# Side-chain swaps in a minibinder against an Enterobacter tail fiber protein

A long hydrophobic surface edged with charges poses two problems: a binder has to cover the nonpolar groups closely, and it has to place its own charges without repulsion or burial. Such a site, largely helical, was examined on a tail fiber domain-containing protein from the Enterobacter cloacae complex, using a 91-residue minibinder.

Target: MQVGAFGLGSYQAPRPNDANSSFISDADGSTLWAPANGCGYQSSYNTQRIAQMWVTTGGAGYCRFLLNTNPQTTKTDAPWTVFQSAGTSDINFKKVTGELDLNESLSNIEAMDFKTFYYLADEAKTIRRGVIAQDLEKIDPQYVHSAEESGKMTLDLNPLVLDALAAIKALTIRVRALEEPYKDSVSNQAS

Starting binder: SVEIIKERRKLISNLLDFVSGIESPFQKQQSFNMLLAIPEIFKEEIAKYPEDKKIYQDFKNSDLPNMTVDEQLDALRDFVDKYLDNKLARH

Predicted structure:
């Protein structure tokens, strides 16, 4: 067997010129085709059907499937799907800088407009409920993943759901505070 | 304080509806797992009243791991609705 016959990571791969480039990379700055500098793999069962997997230098993972002969199809024409990892909450990997302002979270959630829509690619035009990523970006950019890496703007569900929970907590604290001052004028009969 | 309780109820209902509409089964399950923080937010209030302890214990004893995510969301909504009905009835 030849050195590198197993083919895994033995050589620096070039930018892919065709479907036959199993190992792919890009290290020369901003790209129009790859999510960011990084490397990955591609596989093809013919010249017009190419699966690509990519890891950026920051460790973010992406995939896409191309129905054409150009492995460097732009992110706009062929957006990447992000692999979302579970975040670590370990204090040894975080620097705590303060307490979350629950009222700011509440204000952000109250500013959201919930819409009905259908996806343009959905031939059935099924009406769905949701939010528009561009609208949420205007409220707080942490709720979205920009289009720069994947080719489309998407929601980041973790900060969004977390701020909704913080808003619920803010309202719960307000309810508790209104009830507790009243207790001084009412007997201690709570069971 | 009734208006704040109702505002909170609407926010929770909207969040449950939003999570119910997530297309990705993986993201939907992850989002539901975060919503398990909702009963923890109410923990002190639940501890004050036997009727709230009862519905919380019923929710805790439900067989969530063997449910679909949609069934899990229905169970959480049922708990929240009963808890908030009890709270509003005390006002």
């Amino acid at each position: 067997m030849q050195v590198g016959a197993f083919g895994l990571g033995s050589y620096q791969a070039p930018r892919p010129n065709d479907a036959n480039s199993s190992f792919i990379s890009d290290a020369d700055g901003s790209t129009l085709w790859a999510p960011a500098n990084g490397c990955g793999y591609q596989s093809s069962y013919n010249t017009q059907r190419i699966a690509q997997m990519w890891v950026t230098t920051g460790g973010a993972g992406y995939c896409r499937f191309l129905l054409n002969t150009n492995p460097q199809t732009t992110k706009t024409d062929a957006p990447w799907t992000v692999f979302q990892s579970a975040g670590t909450s370990d204090i040894n990997f975080k620097k705590v800088t303060g307490e979350l302002d629950l009222n700011e979270s509440l204000s952000n959630i109250e500013a959201m407009d919930f819409k009905t829509f259908y996806y343009l690619a959905d031939e059935a035009k099924t009406i769905r409920r949701g939010v528009i990523a561009q609208d949420l970006e205007k409220i707080d950019p942490q709720y979205v993943h920009s289009a720069e890496e994947s080719g489309k703007m998407t929601l980041d569900l973790n900060p969004l759901v977390l701020d909704a929970l913080a808003a619920i907590k803010a309202l719960t604290i307000r309810v508790r505070a209104l009830e507790e001052p009243y207790k001084d004028s009412v007997s201690n009969q709570a069971s | 304080s009734v208006e704040i309780i109702k505002e909170r109820r609407k926010l929770i209902s909207n969040l449950l509806d939003f999570v119910s509409g997530i297309e990705s089964p993986f993201q939907k399950q992850q989002s539901f797992n975060m919503l398990l923080a909702i009963p923890e937010i109410f923990k002190e209030e639940i501890a004050k009243y036997p009727e709230d302890k009862k519905i919380y214990q019923d929710f805790k004893n439900s067989d969530l791991p063997n449910m679909t995510v949609d069934e899990q969301l229905d169970a959480l909504r049922d708990f929240v609705d009963k808890y908030l009905d009890n709270k509003l009835a005390r006002h």

All structures and binding effects came from computational predictions of the complex, not from measurement. Each mutant was made from, and compared with, the template, meaning the best design up to that point. Below, residues 1 to 91 are the binder's, and all those numbered above 100 are the target's.

## 1. S1F, E7V, S31E, E44W

S1 grazed L178, E7 lay on L171 near the like-charged E110, S31 brushed L157 and V161, and E44 formed a salt bridge with R176. The mutant was predicted to bind more weakly.

F1, E31 and W44 rested on L178, L157 and R176, respectively, but V7 hardly reached L171. Losing the salt bridge and placing a carboxylate against leucine may both have been costly.

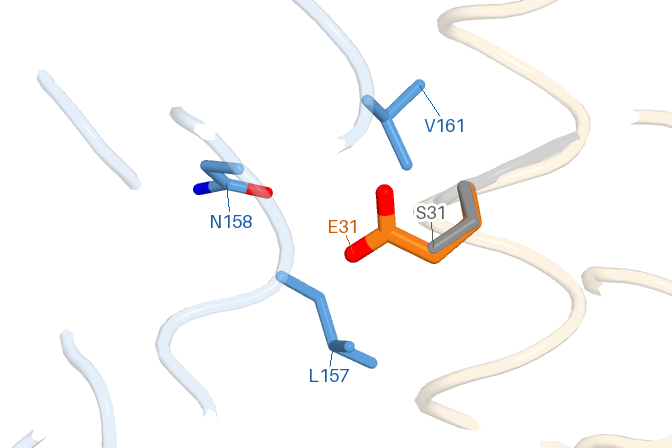
S31E with target L157, N158 and V161; in all close-ups the old side chain is gray, the new one orange and the target's residues blue. Only one of the repeated predictions is pictured each time, with dashes for its possible hydrogen bonds; some don't hold up in repeat predictions, and the text doesn't count them.

## 2. S1M, I22V, E23I, K48S

S1 skimmed L178, loop residues I22 and E23 met L157 and R128, and K48 sat near the like-charged K183. The predicted effect was neutral.

M1 reached L178 and E179, V22 kept L157, and S48 had no lasting contact. I23 lay against Y119 and R128, perhaps compensating for the lost E23 salt bridge.

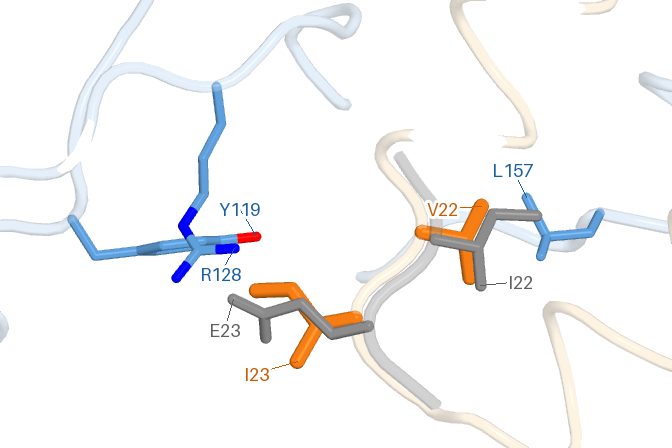
E23I and I22V with target Y119, R128 and L157.

## 3. E7V, R8L, F26N, E45H

E7 touched L171, while R8 covered I168 and L171 and hydrogen-bonded to T172. F26 had no stable target contact, and E45 was near E179. The modelled interface deteriorated.

L8 lost T172, H45 met R176, and N26 remained unengaged. V7 again only grazed L171, suggesting that valine was too short there, although the swaps were not tested separately.

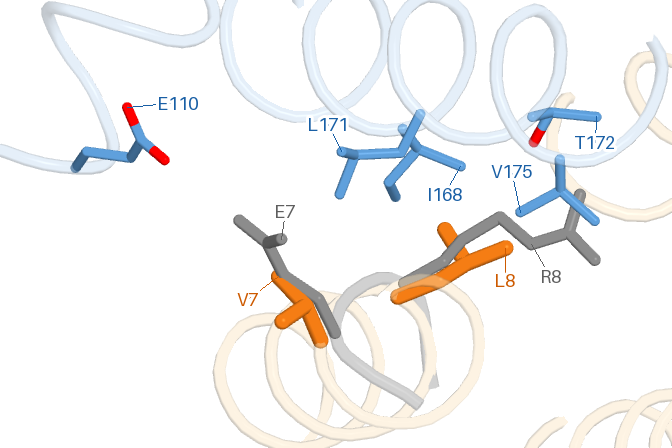
R8L and E7V with target E110, I168, L171, T172 and V175.

## 4. E23D, I38K

E23 paired with R128, and I38, on the second helix, lay against L165 and I168. The mutant was expected to be a far weaker binder.

No reliable pose emerged. Lysine probably brought an unpaired charge into the hydrophobic contact, and the shorter aspartate may have added to the loss.

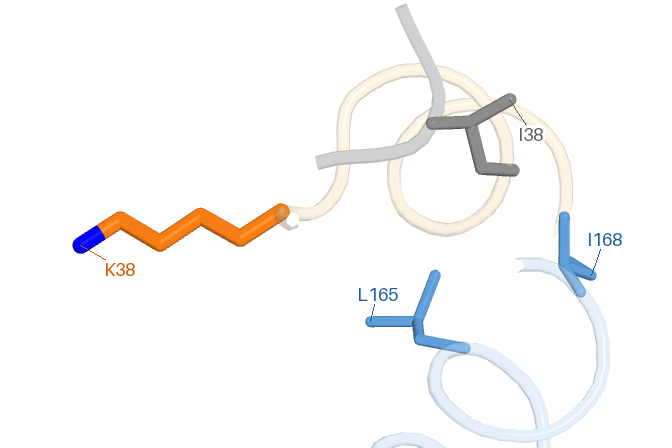
I38K laid onto the template's pose, with target L165 and I168.

## 5. M34I, P50N

M34 spanned N158, V161 and L162, whereas P50 in the third helix had no lasting target contact. The predicted effect was strongly negative.

I34 kept V161 and L162 but not N158, and the E23–R128 and A37–L165 contacts disappeared. A side chain branched next to the backbone may have fitted poorly, though removing proline could also have altered the fold.

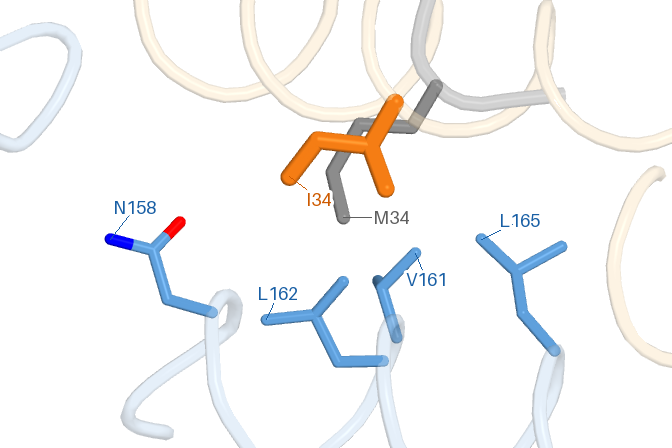
M34I with target N158, V161, L162 and L165.

## 6. E7R, L11V

In the first helix, E7 lay on L171 close to E110, and L11 contacted I109, A167 and I168. The mutant was predicted to bind more tightly and became the template.

R7 kept L171 and formed a salt bridge with E110, despite nearby R174. V11 retained only I168, while N14 gained F114 and F18 gained V131. Turning repulsion into attraction was a plausible cause, but the smaller valine may also have let the helix settle differently.

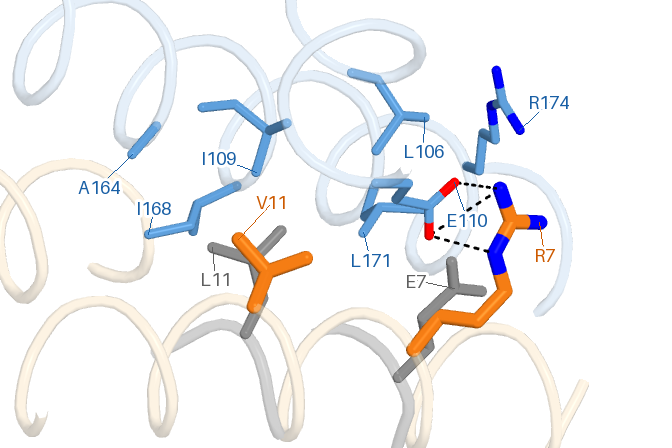
L11V and E7R with target L106, I109, E110, A164, I168, L171 and R174.

## 7. R7N, F18K, M34T, I41F

R7 paired with E110, F18 covered V131, L155, L157 and L160, M34 touched V161 and L162, and I41 met I168, K169 and T172. Together the swaps were predicted to be very harmful.

The complex could not be modelled with confidence. Removing a salt bridge, charging a hydrophobic contact, and introducing a branched threonine and a bulky ring could each have contributed.

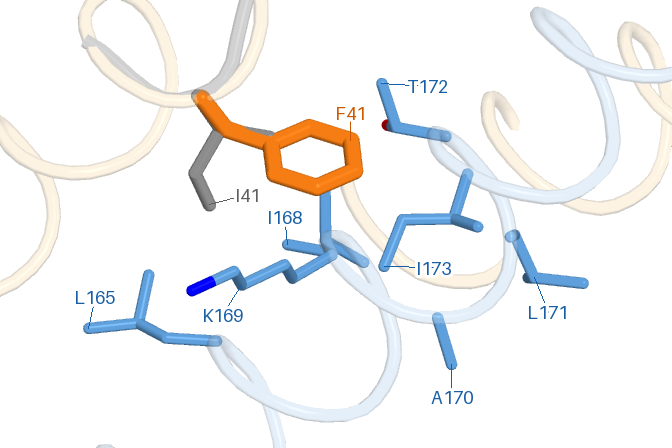
I41F laid onto the template's pose, with target L165 and I168 through I173.

## 8. I5T, F42L

I5 rested on V175 and F42 on I168. The swaps were predicted to be harmless, and the template was kept.

T5 and L42 only brushed V175 and T172, respectively, while R8 shifted from I168 to V175. The original contacts were apparently dispensable or offset by that shift.

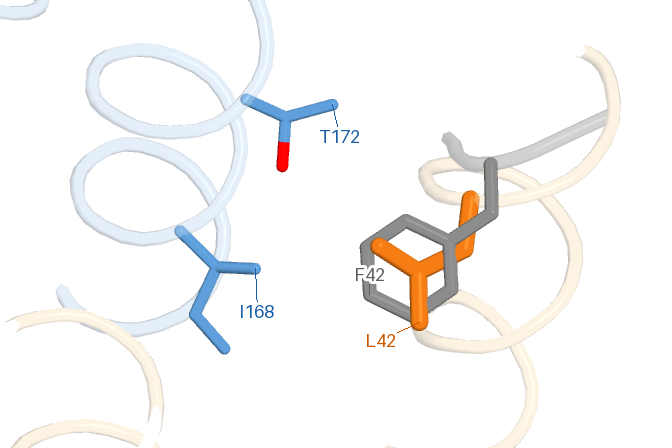
F42L with target I168 and T172.

## 9. I4V, N14Q

I4 touched R174 and V175, and N14 touched F114. The modelled interface was about as good as before.

V4 kept both partners and added L178, while Q14 stayed on F114. These conservative swaps seemingly preserved the fit.

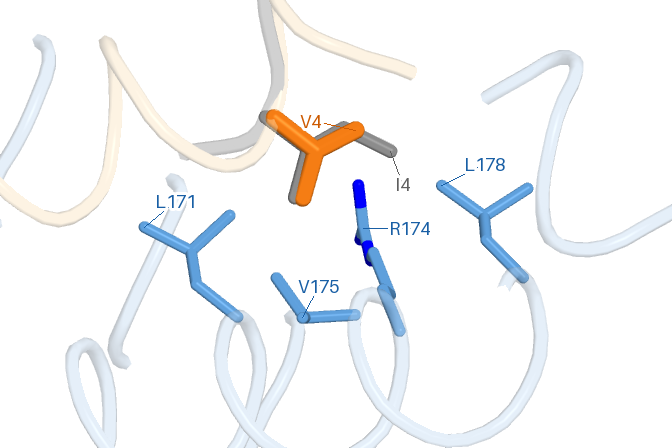
I4V with target L171, R174, V175 and L178.

## 10. L15F, E45D, K48N, K87I

L15 touched A164, E45 sat near the like-charged E179, K48 had no steady partner, and K87 in the fourth helix paired with E179. The mutant was expected to be a stronger binder, and all four swaps were carried forward.

F15 spread across M112, L160, V161 and A164, and D45 formed a salt bridge with R176. N48 met K183, and I87 traded the ion pair for contact with V175. Fuller hydrophobic coverage and better charge placement probably helped, though no single swap could be credited.

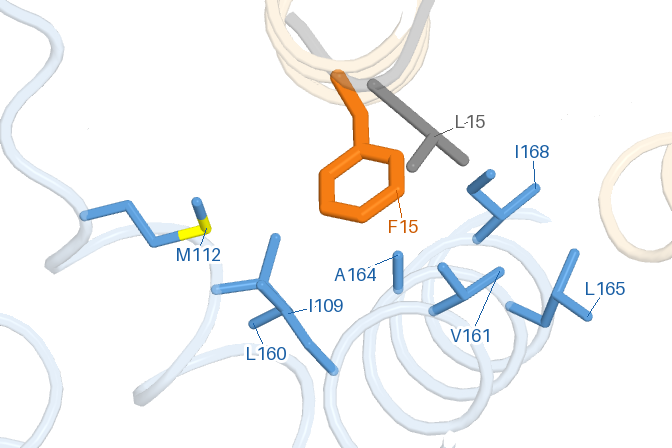
L15F with target I109, M112, L160, V161, A164, L165 and I168.

## 11. S13L, S20M

Neither serine, both in the first helix, made a stable target contact. Predicted binding was essentially unchanged.

L13 and M20 found no partners either, so the added hydrophobic surface presumably went unused.

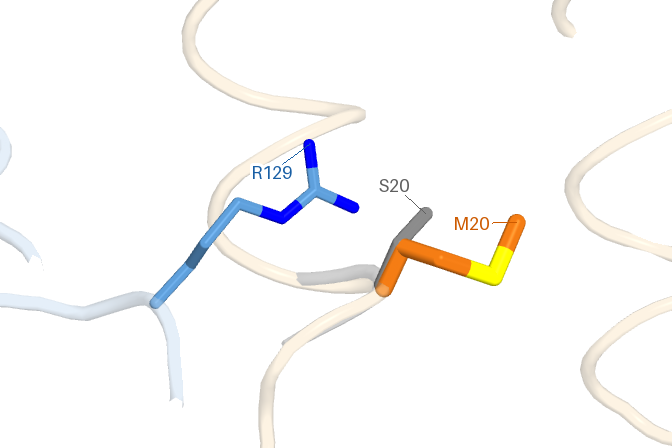
S20M with target R129.

## 12. I4L, F18Y, I38V, I87V

I4 touched R174 and V175, F18 covered F114, V131, L155, L157 and L160, I38 met I168, and I87 met V175. The predicted effect was negative.

L4 lost V175, Y18 lost V131, and both valines made only marginal contact. Shorter side chains and a hydroxyl in a nonpolar patch probably loosened the fit.

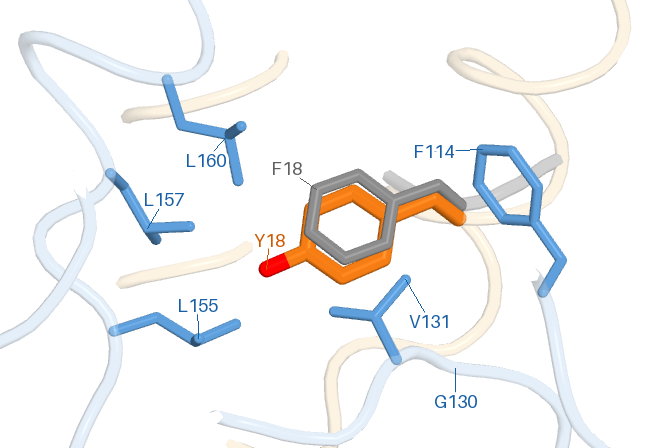
F18Y with target F114, G130, V131, L155, L157 and L160.

## 13. F18V, R90Y

F18 occupied its hydrophobic patch, while R90 paired with E179 and lay against Y182. The mutant was predicted to bind much more weakly.

V18 retained only F114, and Y90 made no lasting contact. Valine was probably too small to replace the ring, although the lost salt bridge may also have mattered.

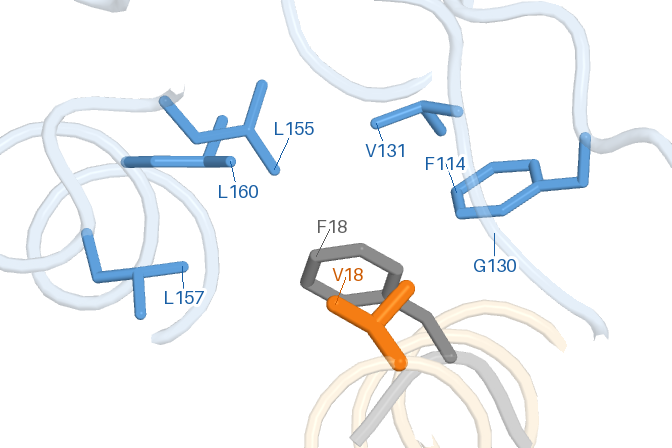
F18V with target F114, G130, V131, L155, L157 and L160.

## 14. E23A, D45Y

E23 and D45 formed salt bridges with R128 and R176, respectively, and E23 also touched Y119. The pair of swaps was predicted to be harmful.

A23 scarcely reached R128, and Y45 lay on T172 and R176 without a charge to offer. Unlike isoleucine in mutant 2, alanine had little surface with which to offset a lost ion pair.

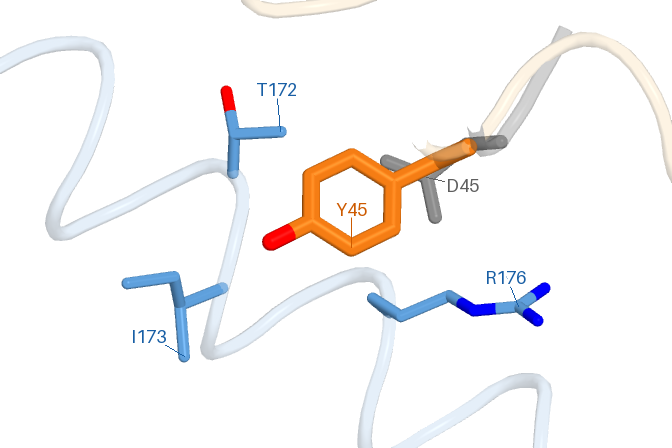
D45Y with target T172, I173 and R176.

## 15. F15M, D45W

F15 covered M112, L160, V161 and A164, and D45 paired with R176. The modelled interface deteriorated sharply.

M15 lost M112 and L160, and W45 contacted T172 and R176 without a salt bridge. Thinner hydrophobic coverage probably compounded the loss of the charge pair.

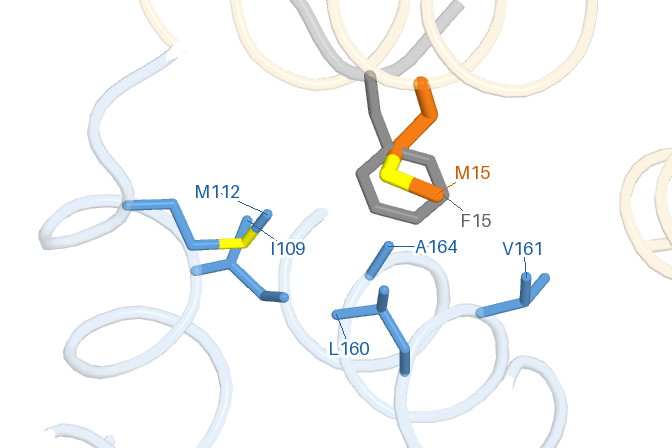
F15M with target I109, M112, L160, V161 and A164.

## 16. R8K, F15E, Q27D, H91Y

R8 hydrogen-bonded to T172 and touched L171 and V175, F15 sat among nonpolar residues, Q27 met L157, and H91 met L178 and E179. The mutant was expected to be a much weaker binder.

Its placement on the target was uncertain. A carboxylate in place of the F15 ring was the likeliest cause, with another beside L157 possibly contributing.

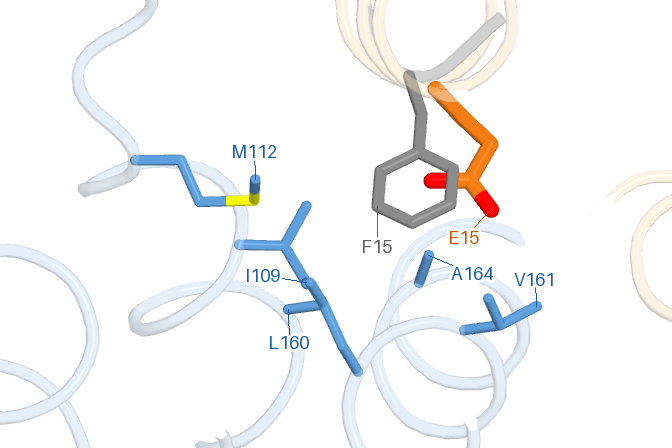
F15E laid onto the template's pose, with target I109, M112, L160, V161 and A164.

## 17. S1G, R8L, M34Q, R77K

S1 grazed L178, R8 engaged L171, T172 and V175, M34 spanned N158, V161 and L162, and R77 had no stable target contact. The predicted effect was negligible, and the template stood.

L8 lay on I168 and L171, Q34 kept only V161, and G1 and K77 changed little. The R8 hydrogen bond thus appeared dispensable here. Glutamine, unlike isoleucine and threonine, shares methionine's flexible, unbranched stem, which may explain its tolerance.

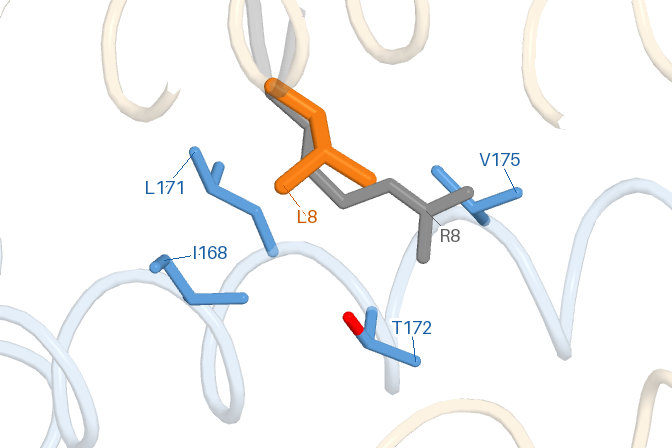
R8L with target I168, L171, T172 and V175.

## 18. I12M, F18M, E23Y, D45Y

I12 touched I168, F18 filled the patch around L155, and E23 and D45 paired with R128 and R176. The swaps were predicted to be highly harmful.

M12 kept I168, but M18 only skimmed its surroundings. The tyrosines touched the arginines without replacing the salt bridges. Hydrophobic and electrostatic losses probably added up.

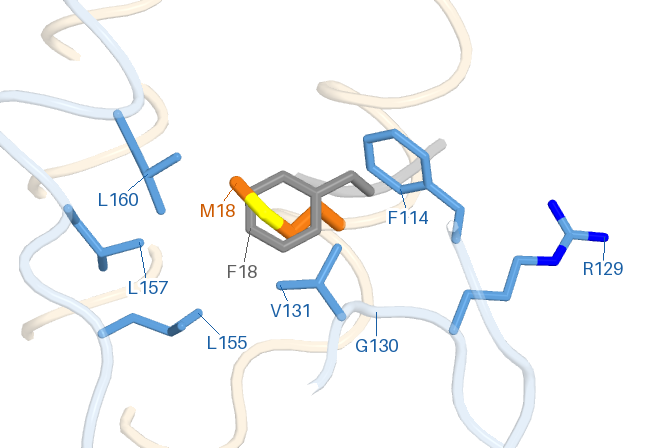
F18M with target F114, R129, G130, V131, L155, L157 and L160.

## The final design

The best design was mutant 10, which carried E7R, L11V, L15F, E45D, K48N and K87I. Its interface was modelled with confidence, and it was predicted to bind more tightly than the starting binder.

Final binder: SVEIIKRRRKVISNFLDFVSGIESPFQKQQSFNMLLAIPEIFKEDIANYPEDKKIYQDFKNSDLPNMTVDEQLDALRDFVDKYLDNILARH

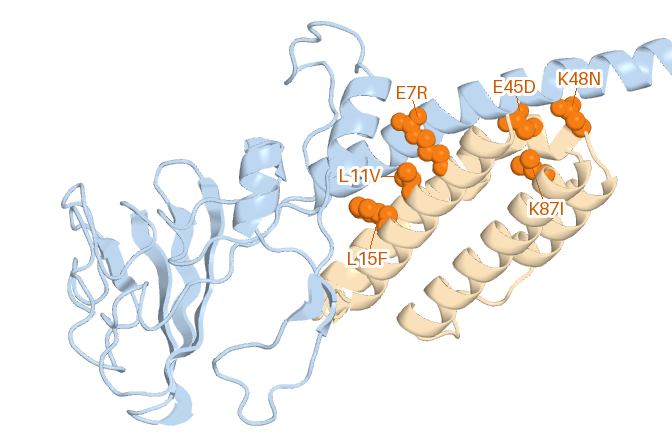
The whole final complex, with the target pale blue, the binder pale orange and side chains that differ from the start as orange spheres.

## What the target wanted

The predictions favored phenylalanine at binder positions 15 and 18, covering the target's hydrophobic surface around M112, F114, V131 and L155 to A164. They also favored keeping isoleucine at 38 and 41 along the target helix, and methionine or glutamine at 34. At the edges, they favored arginine at 7 opposite E110 and aspartate at 45 opposite R176. Position 23 did best with glutamate or isoleucine against R128.

Positions 5, 13, 14, 20 and 42 tolerated the swaps tried. Because swaps always came in groups, these assignments remained inferences. The predictions argued against charges at 15, 18 or 38, smaller side chains or tyrosine at 18, isoleucine or threonine at 34, and aromatic residues in place of the acid at 45.